The starting design is a nanobody set against a YCII-related domain-containing protein from Flavobacteriaceae. Its CDR3 loop runs along a target strand, while CDR1 and several framework residues meet a neighbouring helix and loop.

Target: MKEFMFLFRGDNEVWDSKSPEEQQKHMQEWQKWIGEMAQQEKFVGGERLYSHGNTIHPGGTKVTDRPLTEGKELVGGYLVIKANNLGEATEMAKDCPALQWDSYVEVREVWPES

Starting binder: EVQLVESGGGVVQPGGSLRLSCAASGSILEFIYMYWYRQAAGIERELIATINNLGDTNYVDSVKGRFTISRDNSENTMYLQMNSLRAEDTGLYYCAALRIKGHRWRVYWGQGTLVTVSS

Predicted complex (target, then binder):
């Protein structure tokens, strides 16, 4: 199988507007989705990112105290999964819980080790 | 990094029993799901049993009523009790776990333990 990265894009406004109970239920939906992919041996790993960071510009001397993209384009986390092709990876991504909370899932193929 | 090590495999006669263990190098409290898979020669690896962090279990039909998955959080170990073993149960048995720690997700695999059912 090939590897694909899911990039989760969006700001945290919807998440931050929810009650702790609603946030916990959403996390359970993530656990279920990831658990199903892992059970099928299609899950590699993933992490959530803070919204803060720095950007080093071409040439290496200019640094801005923010990510390169903001708002709905900001990468808030990623997963790496296994699929036979981009079409299959895209179908897997359609079940992502983030899509119900005003977020995007960008699907990109990872270079093979060799 | 967490490591999983299976043990308890061996040679057993049809109708016999074995208990497999999957020992973790750290706490299993953060393991949302744990799994047993098996692989017979020339066949793709198959899931046979699951247990979640709430103790809910699931089994494939071929092992229902014969196999019991369990976990012991105090010993950081998952078990597979295999009863009424058959020749078709012969294979390499793997444990795996899905761990969440904070906002990090990882899957861990053991190296496998061999079970041979022969008369």
């Amino acid at each position: 199988m090939k590897e694909f990265m899911f990039l989760f894009r969006g700001d945290n406004e919807v998440w931050d507007s929810k009650s702790p109970e609603e946030q916990q239920k959403h996390m359970q939906e993530w656990q279920k989705w990831i658990g199903e992919m892992a059970q099928q041996e299609k899950f590699v790993g993933g992490e959530r990112l803070y919204s803060h960071g720095n950007t080093i510009h071409p040439g290496g001397t200019k640094v801005t105290d923010r990510p390169l993209t903001e708002g709905k384009e900001l990468v808030g986390g990623y997963l790496v999964i296994k699929a036979n092709n981009l079409g299959e990876a895209t179908e897997m991504a359609k079940d992502c819980p983030a899509l119900q909370w005003d977020s995007y899932v960008e699907v990109r193929e990872v270079w093979p080790e060799s | 990094e967490v490591q999983l090590v299976e043990s308890g495999g061996g040679v057993v006669q049809p109708g016999g029993s074995l208990r497999l263990s999957c020992a973790a190098s750290g706490s299993i409290l953060e393991f949302i799901y744990m799994y047993w898979y098996r692989q017979a020669a020339g066949i793709e690896r198959e899931l046979i049993a699951t247990i979640n962090n709430l103790g809910d279990t699931n089994y494939v039909d071929s092992v229902k009523g014969r196999f019991t998955i369990s976990r012991d959080n105090s010993e950081n170990t998952m078990y597979l009790q295999m009863n009424s073993l058959r020749a078709e149960d012969t294979g390499l048995y793997y444990c795996a776990a899905l761990r969440i720690k904070g906002h990090r997700w990882r899957v861990y695999w053991g190296q496998g333990t061999l079970v041979t059912v022969s008369s």

Numbering is sequential along each chain, not by an antibody scheme. The binder's Leu98, Trp105 and Val107 gather around target Phe43, and its Arg104 and Arg106 form salt bridges with target Glu47. Binder Tyr35 and Tyr37 hydrogen-bond to the helix backbone, and binder Arg45 pairs with target Glu41.

Every structure and outcome here comes from computation rather than an assay. Each step makes one or more swaps in the template, the best design so far.

## Step 1

Is W105Q predicted to strengthen, weaken or preserve binding?

Result: Weaken, by this estimate. In CDR3, Trp105 lies against target Gln31, Ile34 and Phe43, and its backbone bonds to that of target Gly46. The glutamine variant cannot be placed reliably, perhaps because a smaller, polar side chain covers this largely hydrophobic patch poorly.

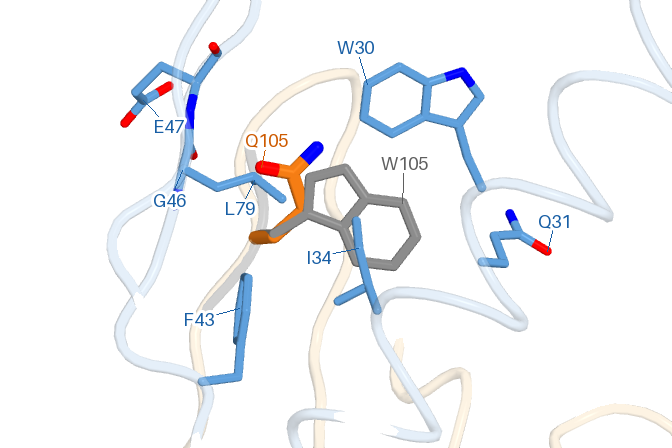
W105Q, with the old side chain gray, the new one orange, and target residues including Gln31, Ile34 and Phe43 blue. Dashes in these pictures mark polar contacts in a single prediction; the description keeps to bonds found in a majority of the models.

## Step 2

Is Y33Q/H103R expected to increase affinity?

Result: No; a large decrease is expected. Binder Tyr33 rests on target Gly35, and binder His103 on target Arg48. The variant's position is uncertain. Losing an aromatic ring or bringing two positive charges together could each be responsible.

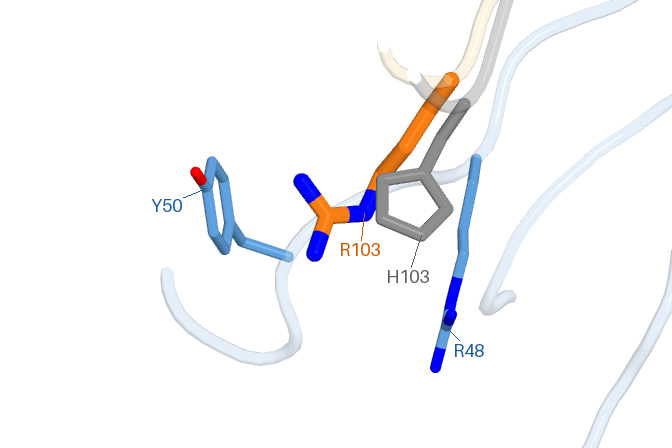
H103R beside target Arg48 and Tyr50.

## Step 3

Is the W105R version predicted to bind better than the template?

Result: No, it is modelled as a far poorer binder, with no dependable placement. Arginine is long, but its charged tip probably makes a poor substitute for the broad ring against target Ile34 and Phe43.

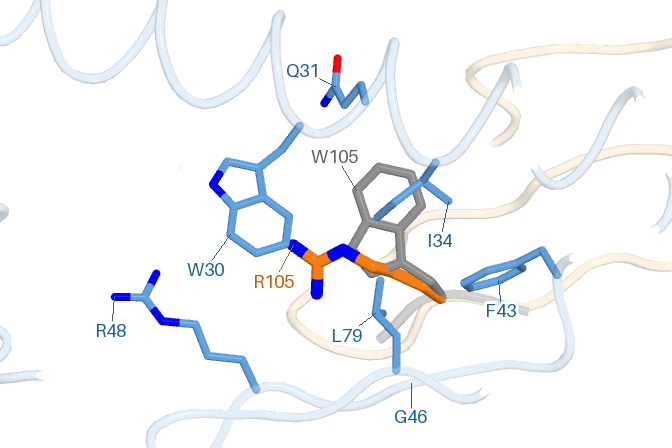
W105R among target Trp30, Ile34, Phe43 and Arg48.

## Step 4

Is R106G harmful or helpful to the modelled complex?

Result: Harmful. In CDR3, Arg106 pairs with target Glu47 and hydrogen-bonds to the backbone of target Gly46. Glycine has no side chain to do either job, which may be why the variant finds no clear pose.

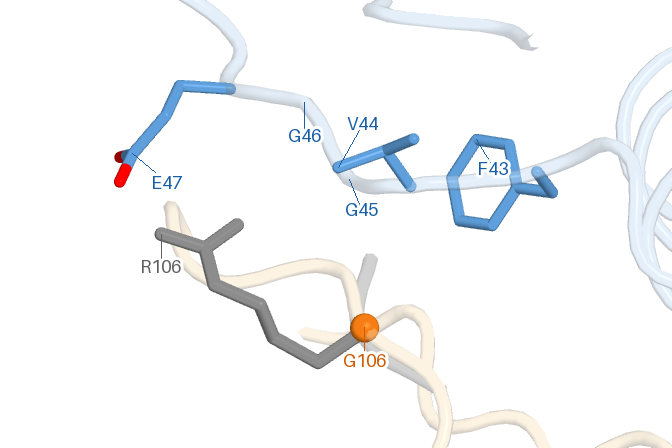
R106G near target Gly46 and Glu47.

## Step 5

Does the prediction have R104L strengthening, weakening or preserving binding?

Result: Weakening it greatly, by this estimate. Binder Arg104 lies along target Glu47 and forms a salt bridge with it. Leucine offers bulk without charge, and the pose becomes uncertain, suggesting that the charge pairing matters.

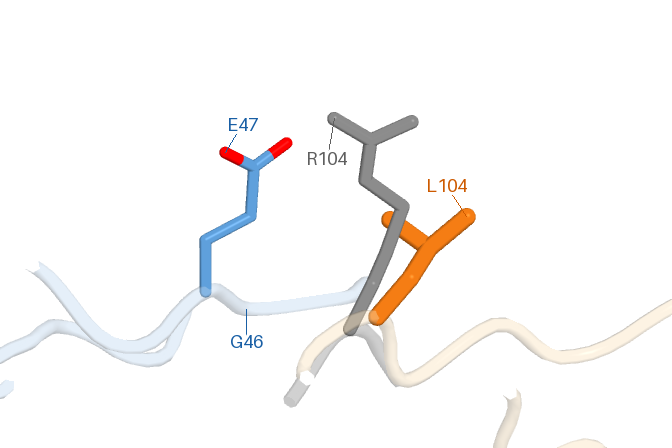
R104L beside target Gly46 and Glu47.

## Step 6

Should H103D/W105K be expected to raise affinity?

Result: No; a decrease is expected. Aspartate could in principle attract target Arg48, but lysine removes the binder's ring from target Ile34 and Phe43. No trustworthy pose emerges, and the two effects cannot be separated.

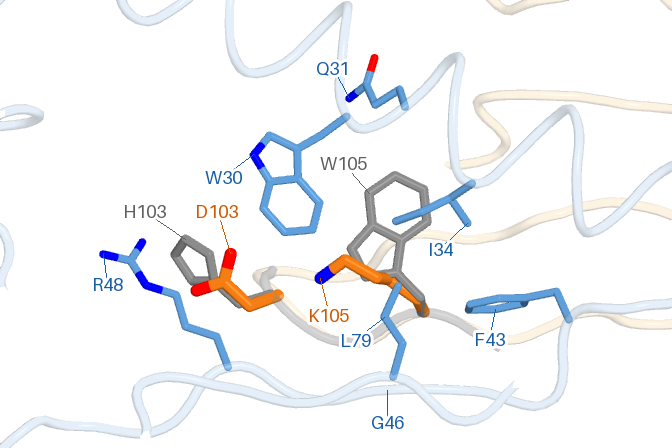
H103D/W105K with target Ile34, Phe43 and Arg48.

## Step 7

Does V107D make a better predicted binder than the template?

Result: No, a much poorer one is predicted. In CDR3, Val107 sits against target Phe43. The aspartate variant has no settled placement, plausibly because burying a negative charge against a hydrophobic ring is costly.

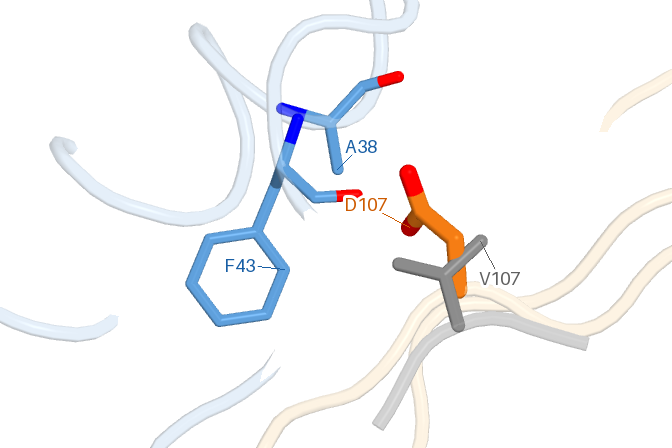
V107D laid onto the template's pose, near target Ala38 and Phe43.

## Step 8

Does R106I help or harm the computed complex?

Result: It harms it greatly, leaving the pose in doubt. Isoleucine cannot reproduce arginine's polar links to target Gly46 and Glu47. Together with the glycine variant, this suggests that the position needs more than bulk.

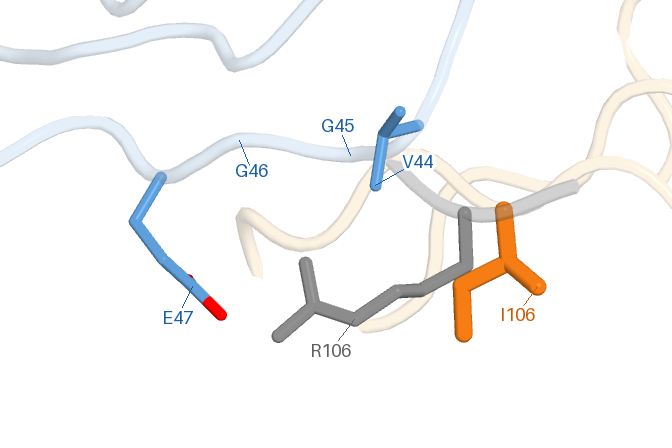
R106I along target Val44, Gly45, Gly46 and Glu47.

## Step 9

Is Y35V/R104K likely to strengthen, weaken or preserve modelled binding?

Result: Weaken it sharply, by this estimate. In CDR1, Tyr35 hydrogen-bonds to the backbone of target Gly35 and leans on target Gln39. Valine lacks its reach and hydroxyl, while lysine keeps a positive charge for target Glu47 but changes its shape. The variant cannot be positioned with confidence, and either swap could be the cause.

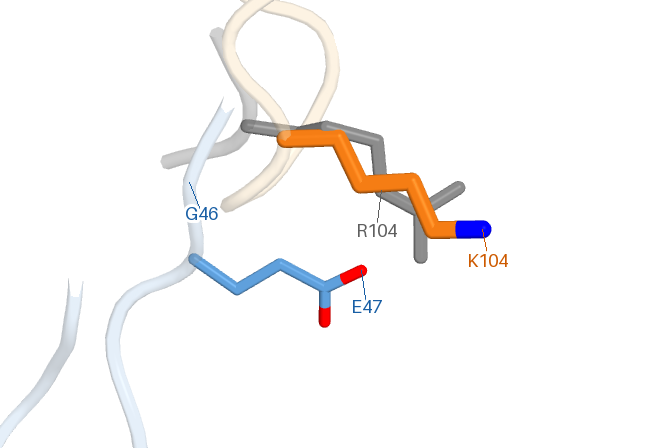
R104K next to target Gly46 and Glu47.

## Step 10

Is an increase in affinity expected from H103G?

Result: Yes, a large increase is expected, and this variant becomes the template. Binder His103 touches target Arg48 and shares a backbone hydrogen bond with it. Glycine keeps only the hydrogen bond. The side chain therefore seems dispensable, and glycine's flexibility may let CDR3 meet the strand with less strain.

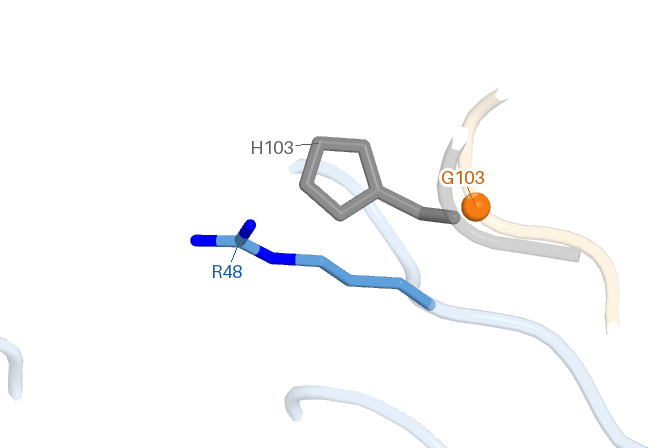
H103G beside target Arg48.

## Step 11

Is the L98F version a better binder than the template in the prediction?

Result: No, it is predicted to be far poorer. In CDR3, Leu98 fits against target Ile34 and Phe43. Phenylalanine keeps both and also reaches target Gln31 and Gly35, while binder Trp105 trades target Gln31 for Trp30. The larger ring may crowd the tryptophan, so added contacts need not mean a better fit.

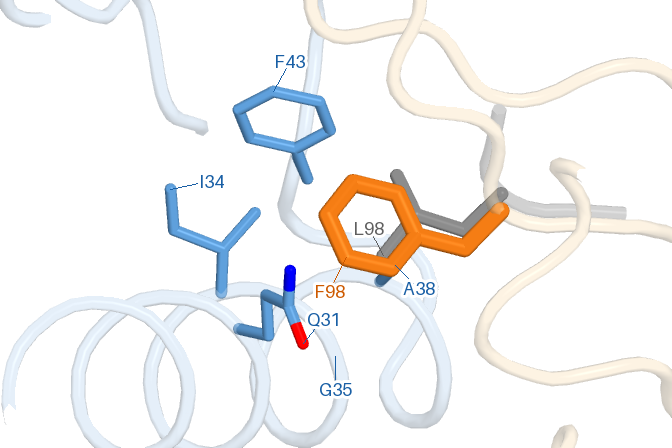
L98F among target Gln31, Ile34, Gly35 and Phe43.

## Step 12

Is G103H/R104K helpful or harmful to the predicted complex?

Result: Harmful. Histidine regains its contact with target Arg48, undoing the favourable swap of step 10. Lysine still touches target Glu47 but loses the salt bridge. Both changes may contribute, although lysine's own effect is not isolated.

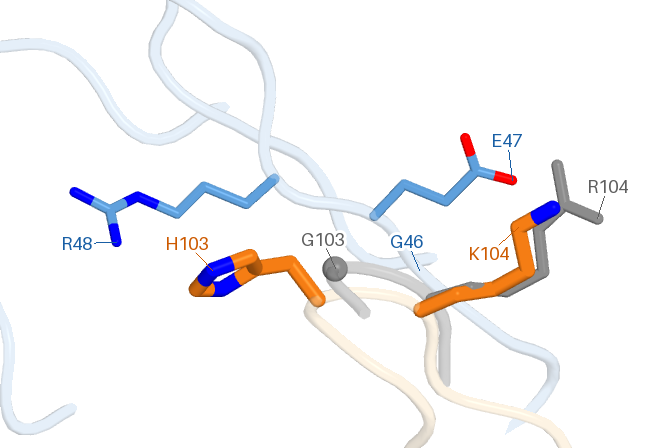
G103H/R104K along target Gly46, Glu47 and Arg48.

## Step 13

Will I32V strengthen, weaken or preserve computed binding?

Result: Strengthen it, by this estimate, and the swap joins H103G in the template. This CDR1 position touches target Gln31 with either side chain. Valine is one carbon smaller, but the contacts do not explain the gain.

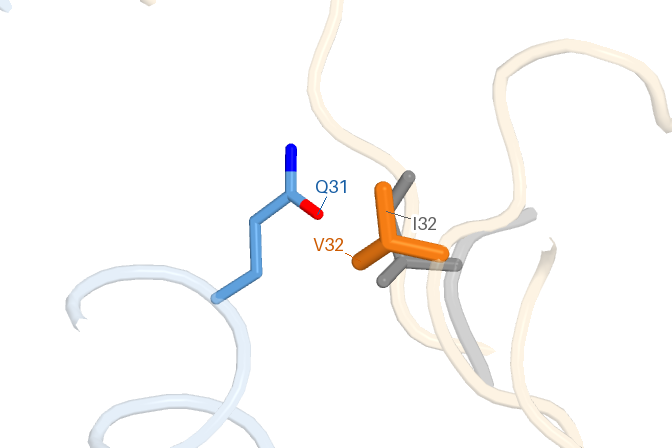
I32V beside target Gln31.

## Step 14

Is Y35V/L98S expected to improve affinity?

Result: No; a steep drop is expected, and no reliable pose remains. Valine cannot make the tyrosine's hydrogen bond to target Gly35, and serine is small and polar where leucine covers target Ile34 and Phe43. Either loss, or both, could account for the drop.

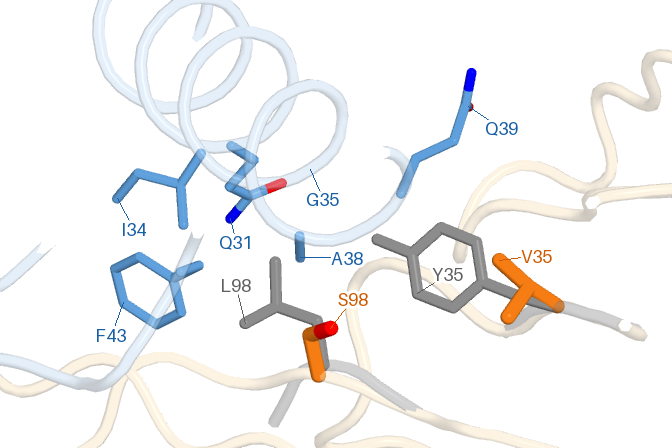
Y35V/L98S laid onto the template's pose, near target Ile34, Gly35, Gln39 and Phe43.

## Step 15

Is R99Y/I100L predicted to outdo the template as a binder?

Result: Yes, it is the better predicted binder, and both CDR3 swaps are carried forward. Binder position 99 makes no consistent target contact as arginine or tyrosine, and position 100 meets target Gln31 before and after. The contacts reveal neither why the pair helps nor which swap matters.

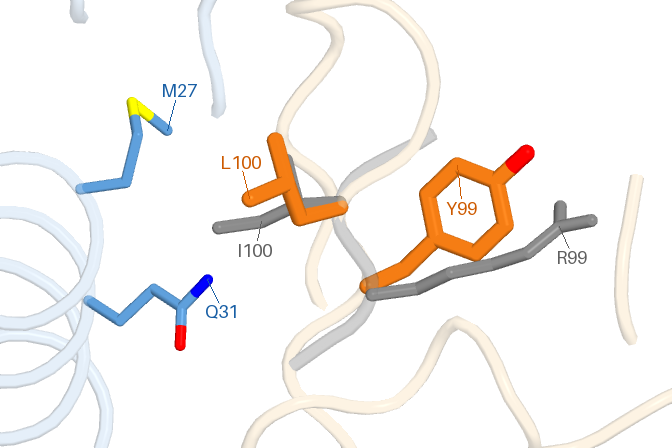
R99Y/I100L with target Met27 and Gln31.

## Step 16

Does Y35N/R106L harm or help the modelled complex?

Result: It harms it severely. Binder Asn35 only grazes target Gln39, losing the hydrogen bond to target Gly35. Binder Leu106 brushes target Phe43 in place of the links to Gly46 and Glu47. Elsewhere, binder Tyr37, Leu100 and Trp105 lose interactions with target Ala38, Gln31 and Gly46, respectively. A new hydrogen bond from binder Thr50 to target Gln39 apparently does not compensate.

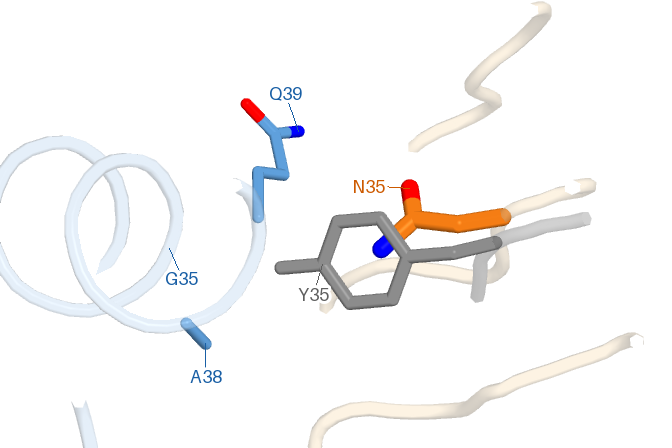
Y35N near target Gly35, Ala38 and Gln39.

## Step 17

Is higher affinity expected with W105I?

Result: No; a decrease is expected, so the template stands. Isoleucine keeps the backbone bond to target Gly46 and still meets Ile34 and Phe43, but gives up packing against target Gln31, Gly46 and Leu79. Binder Tyr37 also slips from target Glu41, and binder Leu100 from target Gln31. Hydrophobicity without tryptophan's breadth seems insufficient.

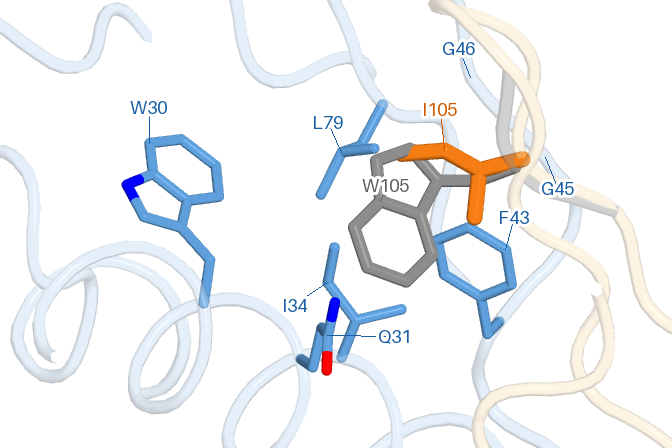
W105I among target Gln31, Ile34, Phe43, Gly46 and Leu79.

## The resulting design

The best design of the series carries I32V/R99Y/I100L/H103G. It has a confidently modelled interface and is predicted to bind far better than the start.

Final binder: EVQLVESGGGVVQPGGSLRLSCAASGSILEFVYMYWYRQAAGIERELIATINNLGDTNYVDSVKGRFTISRDNSENTMYLQMNSLRAEDTGLYYCAALYLKGGRWRVYWGQGTLVTVSS

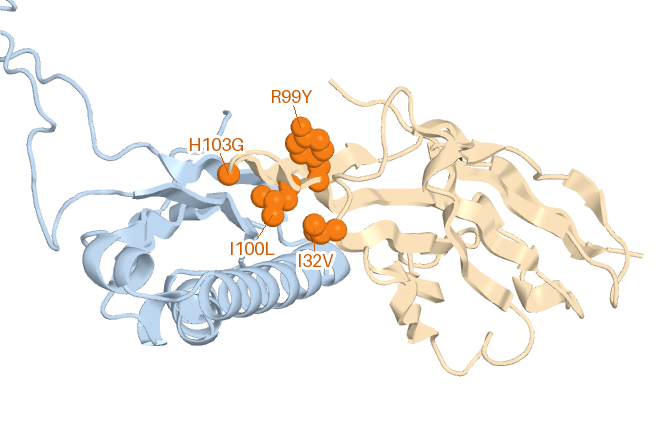
The whole final complex, with the target pale blue, the binder pale orange and the side chains that differ from the start as orange spheres.

## What this target wants

The predictions favour a CDR3 that combines hydrophobic packing with polar links along the target strand. Binder Trp105 supplies a broad ring over target Ile34 and Phe43, supported by medium-sized Leu98 and nonpolar Val107. Arginines at binder positions 104 and 106 pair with target Glu47, and glycine at 103 keeps the backbone bond to target Arg48.

On the helix side, the predictions favour valine over isoleucine at binder position 32. They also support keeping binder Tyr35, although it is only ever changed alongside another residue, and they favour Tyr99 and Leu100 as a pair. The binder's framework contacts through Tyr37, Arg45, Leu47 and Trp109 are present in the final design, but those residues are never varied.

The changes to avoid in the binder, by these predictions, are smaller or charged replacements at 105, a negative charge at 107, a bulky ring at 98, and uncharged substitutes for the arginines at 104 and 106.